# Substitutions in a nanobody against a retroviral aspartyl protease

The target is a retroviral aspartyl protease from Chloroflexota, possibly a single domain of it.

Target sequence: MGTFTVSLTVGNLETGATETVNALVDTGATYSMIPASVLERIGITPTRSRRLRIASGERVERQTALAFFETEGYEGEARVVFGPEGLYLLGATALEDMLLVVDPVSKRLVPEESLLT

Starting nanobody, numbered sequentially along the chain: QVQLQESGGGLVQPGGSLRLSCAASGDFSSDYAMGWYRQAPGHQRELVAVKNSEGLTHYTESVKGRFTISRDNARKMVYLQMNSLKPEDTAVYYCNANNFLYRGRRVRLDAYWGQGTQVTVSS

All structures and binding effects described here come from computational prediction, not from laboratory measurement.

## CDR3 and the target's strands

Nanobody R106, in CDR3, packs against target E75 and forms a salt bridge with target D97. What does R106N do?

Prediction: Affinity decreases relative to the starting design, which remains the incumbent, or best design so far. The mutant has no reliable pose. Short, neutral asparagine probably cannot replace arginine's reach and charge between these acidic residues.

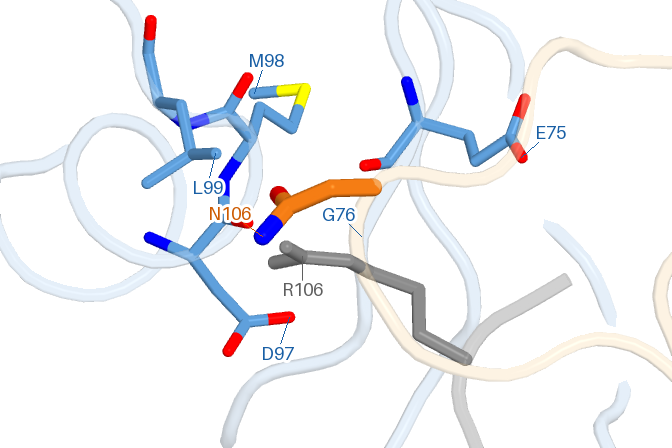
R106N overlaid on the earlier pose near target E75 and D97, with the old side chain gray, the new one orange and target residues blue. Each close-up shows one of several predicted models, with close polar atoms joined by dashes; the description keeps to bonds found in a majority of the models.

In CDR3, N98 hydrogen-bonds to the backbone of target G16, while Y102 has no consistent contact. How does N98W with Y102N fare?

Prediction: The pair is computed to be unfavorable, and placement becomes uncertain. Tryptophan may be too bulky so near the target backbone, though Y102N could also contribute.

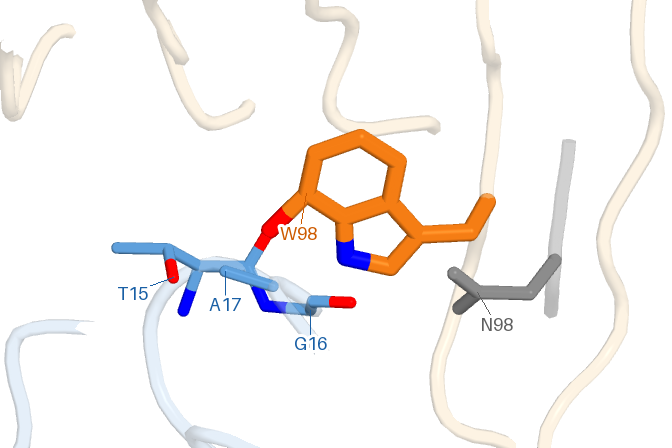
N98W beside target T15, G16 and A17.

Nanobody F100 lies against target G16, T18 and F68, close to where N98 bonds to G16. What follows from N98D with F100Y?

Prediction: This mutant is a poorer predicted binder, with no dependable pose. Aspartate loses the side-chain amide that can donate a hydrogen bond, and tyrosine adds a hydroxyl to a packing surface. Either could be responsible.

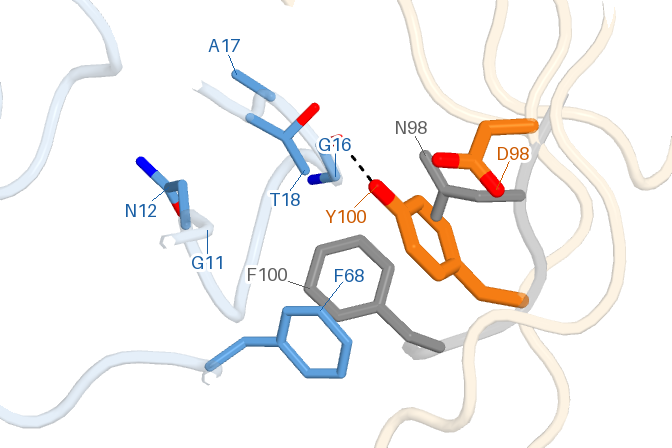
F100Y and N98D near target G16, T18 and F68.

F100 shares target F68 with nanobody L109, which also touches target E70 and makes a backbone hydrogen bond to E75. What happens with F100I and L109I?

Prediction: Affinity increases, and this mutant becomes the incumbent. I100 keeps target G16 and F68 but leaves T18. I109 packs on F68 and E75, retaining the backbone bond. Compact, branched side chains may fit better around F68, but neither substitution can be credited alone.

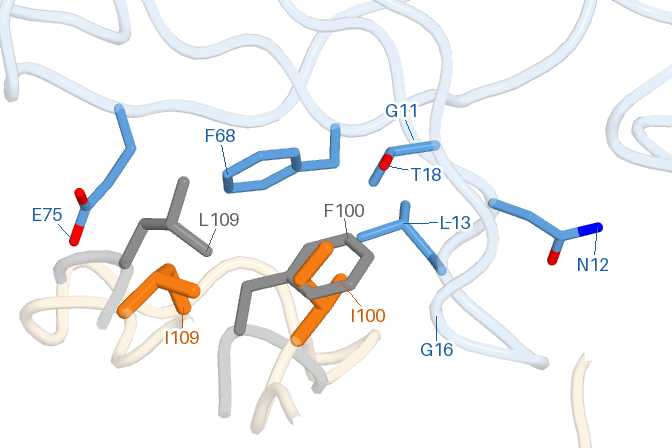
F100I and L109I around target G16, F68 and E75.

## CDR2 and the target loops around T15 and G43

CDR2 residue H58 hydrogen-bonds to the backbone of target R41 and G43 and rests on I42 and G43. How does H58E compare?

Prediction: The substitution is expected to hurt. E58 touches target T15 and G43 but loses the hydrogen bonds. Carbonyls at a helix end favor a donor, which histidine can supply and charged glutamate cannot, a likely reason for the loss.

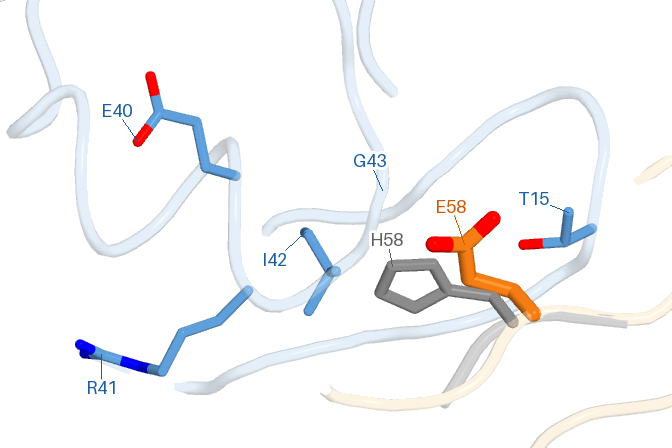
H58E near target T15, R41, I42 and G43.

V50 in CDR2 packs on target T15 and A17, while L101 in CDR3 only grazes L13. What comes of V50Y with L101M?

Prediction: Affinity decreases sharply, and no convincing pose emerges. Tyrosine may overfill valine's space, although methionine's share is unresolved.

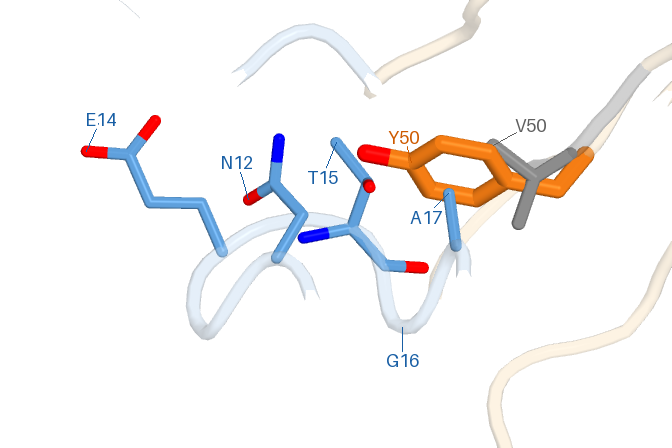
V50Y overlaid on the earlier pose near target T15 and A17.

CDR2 residue L56 covers target E14 and T15. What is the effect of L56I?

Prediction: The swap is predicted to be harmless but brings no clear gain, so the incumbent stays. I56 keeps target E14 and loses T15. Similar size and hydrophobicity may be enough here.

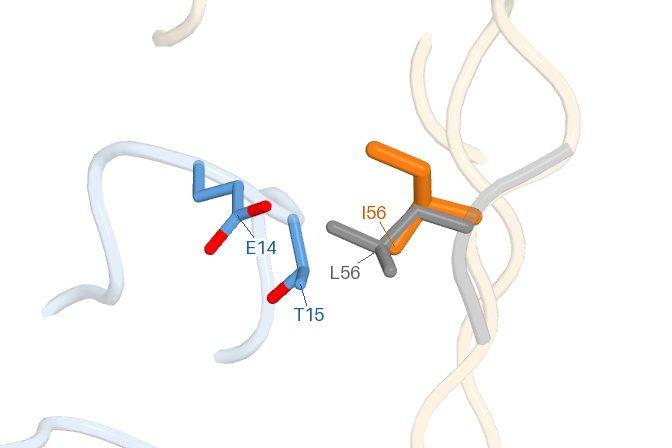
L56I beside target E14 and T15.

## The target's E75 strand and E14–A17 segment

CDR3 residue R108 only brushes target G73 and E75 in the incumbent. How does R108T fare?

Prediction: It is computed to be unfavorable. T108 makes only faint contact with target E75. Such marginal contacts do not explain the decline.

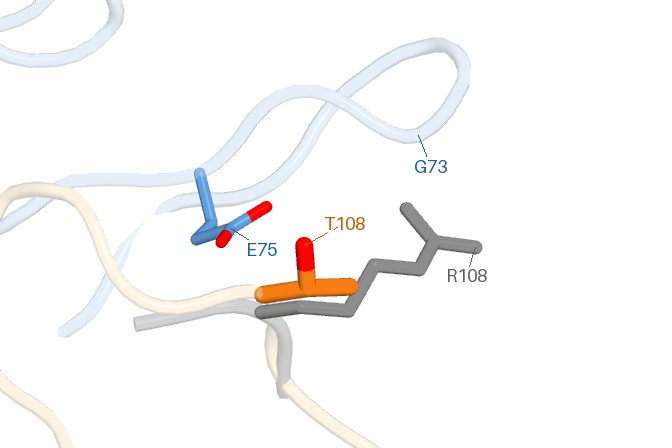
R108T near target G73 and E75.

Nanobody I100 packs on target G16 and F68, and I109 on F68 and E75, with a backbone bond to E75. What do I100Q and I109R do together?

Prediction: The pair is expected to hurt. Q100 trades its packing for a hydrogen bond to the backbone of target E14, while R109 keeps F68 and the E75 backbone bond. Lost hydrophobic contact at position 100 is a plausible cost.

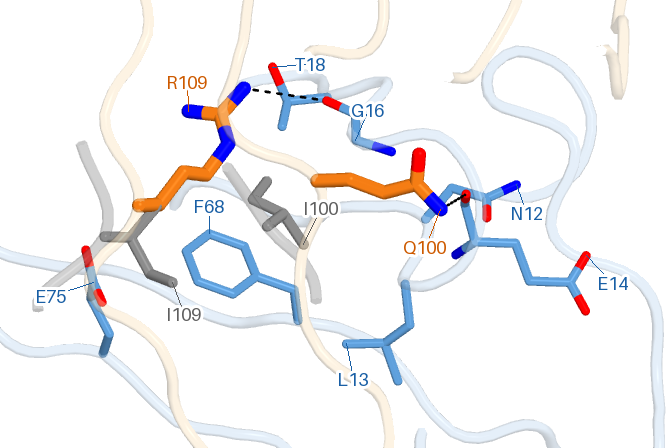
I100Q and I109R near target E14, G16, F68 and E75.

In CDR2, N52 hydrogen-bonds to the backbone of target E14 and touches T15, and L56 packs on both. What follows from N52L with L56S?

Prediction: This is a much poorer predicted binder, whose position is unresolved. Leucine cannot make asparagine's side-chain bond, and serine offers little packing surface, so both could weaken the hold on this loop.

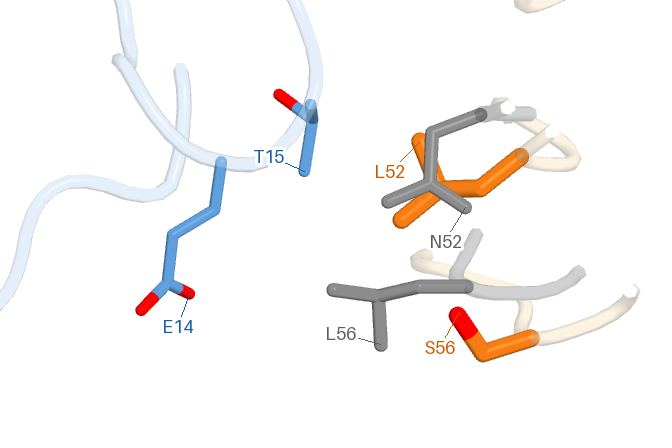
N52L and L56S beside target E14 and T15.

N52Q alters the nanobody residue bonded to target E14, and I100Y the one resting on G16 and F68. How does the combination compare?

Prediction: Affinity decreases steeply, with no trustworthy pose. Glutamine's extra length may misplace the amide, and tyrosine may crowd target G16. Their effects cannot be separated.

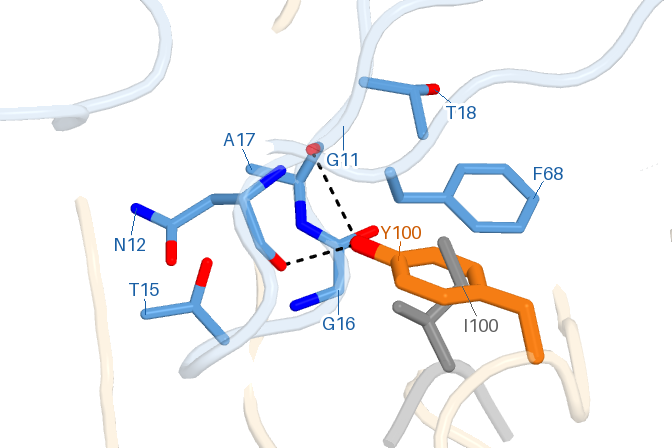
I100Y near target G16, T18 and F68.

Nanobody V50 contacts target T15 and A17, and L56 contacts E14 and T15. What happens with V50L and L56T?

Prediction: The pair is predicted to be harmful. L50 keeps valine's partners, but T56 merely skims target T15. Nanobody N52 moves its bond from E14 to T15 and stops packing there. In the framework, L47 leaves target A17 and gains a backbone bond to E19, while Y37 gains packing on T18. These shifts suggest a less suitable fit around the loop.

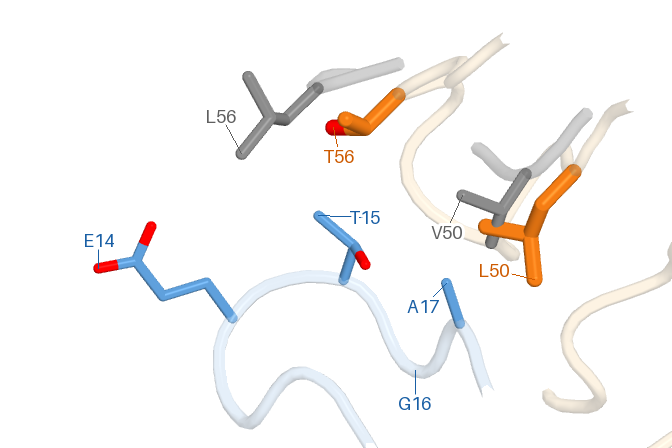
V50L and L56T near target E14, T15 and A17.

What does N98H do to the CDR3 position that hydrogen-bonds to the backbone of target G16?

Prediction: It is computed to be strongly unfavorable, and the complex cannot be placed reliably. Histidine can donate a hydrogen bond, but its ring probably lacks the room or geometry. With the tryptophan and aspartate mutants, this suggests a need for a small, neutral amide.

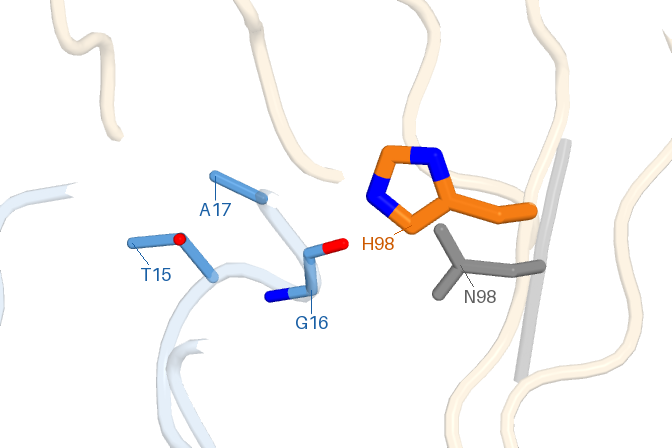
N98H beside target T15, G16 and A17.

How does V50Y fare alone, replacing the CDR2 valine that sits on target T15 and A17?

Prediction: Affinity decreases, again without a credible pose. Tyrosine is therefore unfavorable by itself, probably through crowding. The steeper decline with L101M suggests that methionine adds a cost in that pairing.

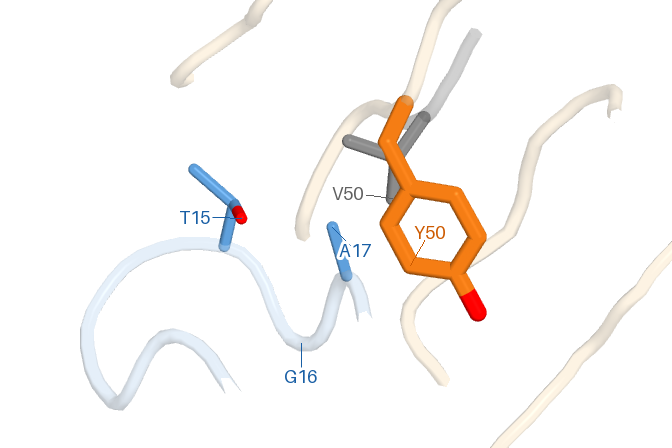
V50Y near target T15, G16 and A17.

## The surface from target L13 to F68 and E75

CDR3 residue I109 packs on target F68 and E75 and makes a backbone bond to E75. What does I109R do alone?

Prediction: The mutant is a better predicted binder and becomes the incumbent. R109 keeps the packing, although the backbone bond drops out. Its long chain can cover F68 while its charge may suit the acidic surroundings, though no salt bridge appears. This points to I100Q as the liability in the earlier pair.

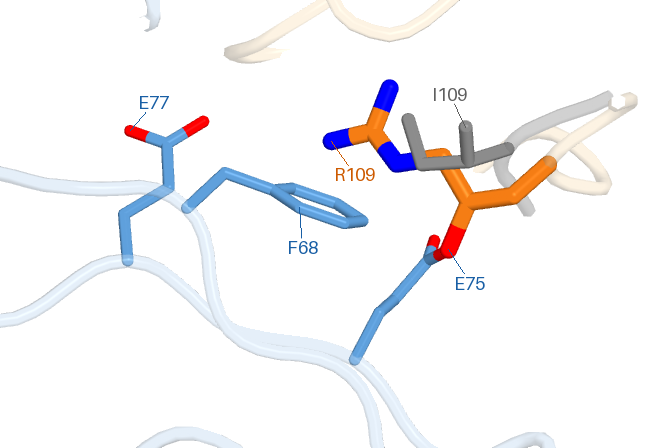
I109R near target F68, E75 and E77.

Nanobody N52 bonds to target E14 and touches T15, while R103 in CDR3 packs on L13. How does N52Y with R103Y compare?

Prediction: The pair is expected to hurt badly, and no stable placement is found. Every replacement of N52 accompanies a large decline, suggesting a tight fit, but each comes with another substitution.

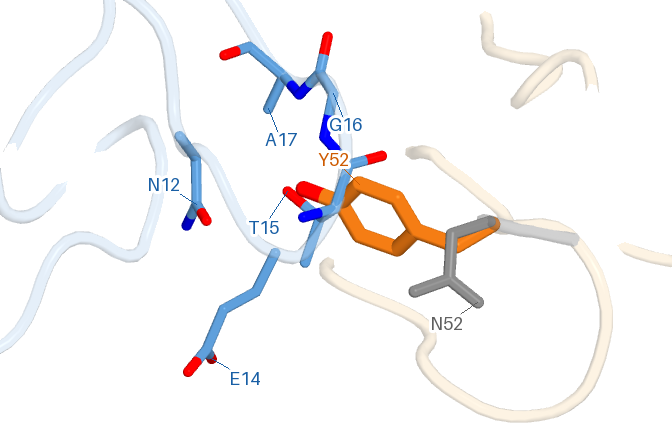
N52Y overlaid on the earlier pose near target E14 and T15.

Nanobody I100 now packs on target L13, G16 and F68. What is the effect of I100L?

Prediction: Affinity decreases. L100 retains target G16 and F68 but loses L13. Since the side chains are isomers, the position of the branch probably matters.

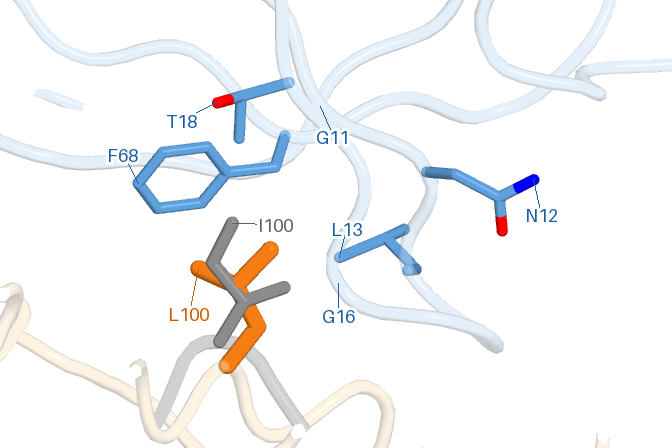
I100L near target L13, G16 and F68.

With I100 on target L13, G16 and F68, and R109 on F68 and E75, what follows from I100R and R109F?

Prediction: This mutant is a far poorer predicted binder, and the pose shifts. R100 keeps only target F68. F109 spreads over F68, E70, G73 and E75, with a backbone bond to G73. Nanobody R105 gains a salt bridge and hydrogen bond to target D97, and R108 packs on G73. These additions apparently cannot compensate for the disturbed fit near G16.

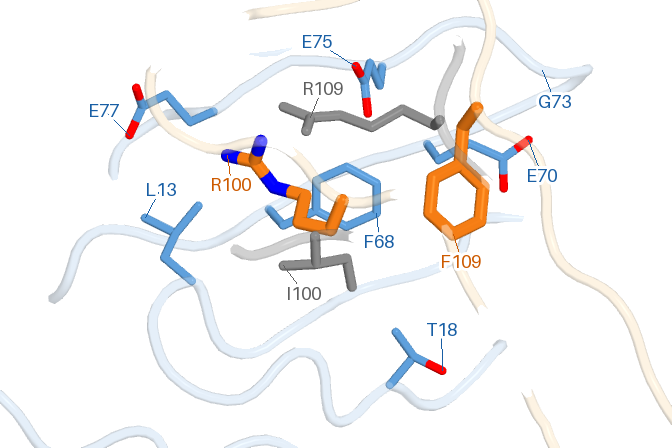
R109F and I100R near target L13, F68, G73 and E75.

Neither S29 in CDR1 nor R108 in CDR3 holds a consistent target contact in the incumbent. What do S29T and R108H do?

Prediction: Affinity increases greatly, and this mutant becomes the incumbent. T29 makes no lasting contact, while H108 packs on target E75 and hydrogen-bonds to it. Nanobody H58 gains a bond to the backbone of E40, and Y102 a bond to E77. N98 switches its bond from G16 to T15, and I100 leaves L13. Histidine's fit against E75 is a plausible cause, but it is not tested apart from S29T.

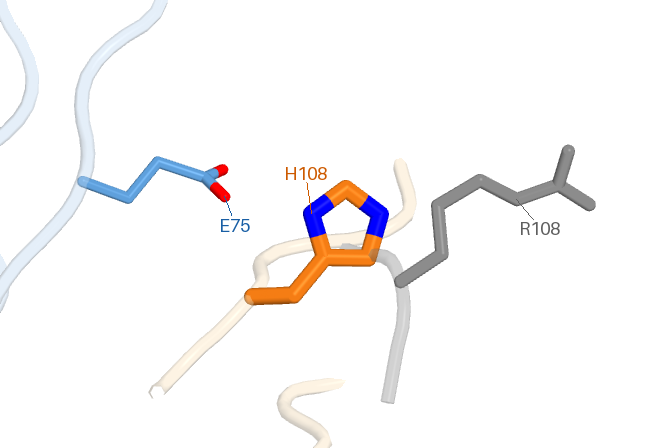
R108H beside target E75, with the old binder overlaid on the new pose.

## What the target wants from a binder

That last mutant is the best design overall. It carries S29T, F100I, R108H and L109R relative to the start and is a far better predicted binder, with a confidently modelled interface.

Final sequence: QVQLQESGGGLVQPGGSLRLSCAASGDFTSDYAMGWYRQAPGHQRELVAVKNSEGLTHYTESVKGRFTISRDNARKMVYLQMNSLKPEDTAVYYCNANNILYRGRRVHRDAYWGQGTQVTVSS

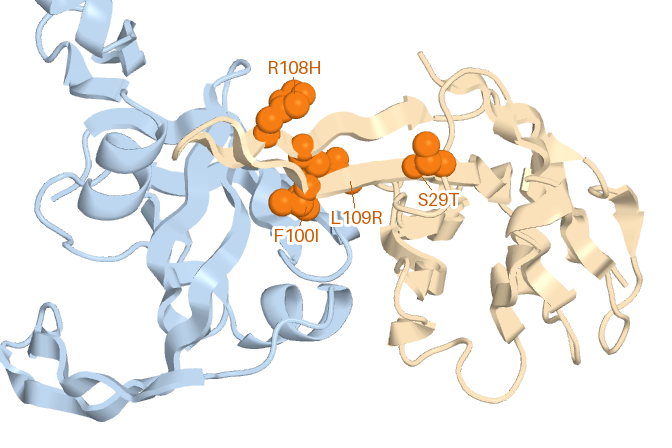
The final complex, with the target pale blue, the nanobody pale orange and side chains differing from the start as orange spheres.

Around target E14–A17, the predictions favor small amides at nanobody positions 52 and 98 for bonding to exposed backbone. They also favor compact hydrophobic neighbors: valine at 50, leucine or isoleucine at 56, and isoleucine at 100. At the target's E40–G43 helix end, histidine at 58 supplies hydrogen bonding and packing. Framework residues Y37, Q44 and L47 add support but are never varied.

On the acidic side, the predictions favor arginine at 106 by target D97 and L99, and arginine at 109, which finally packs on T18 and F68 and bonds to G16 and E75. Histidine at 108, alongside T29, suits target E75. Nanobody Y102 engages E77, and V107 packs on F68, E75 and G76.

The predictions argue against rings at 50 and 98, glutamate at 58, and short polar side chains at 106 and 108. Less certainly, because the substitutions come in pairs, they disfavor replacing N52, shrinking L56, or making position 100 polar or charged.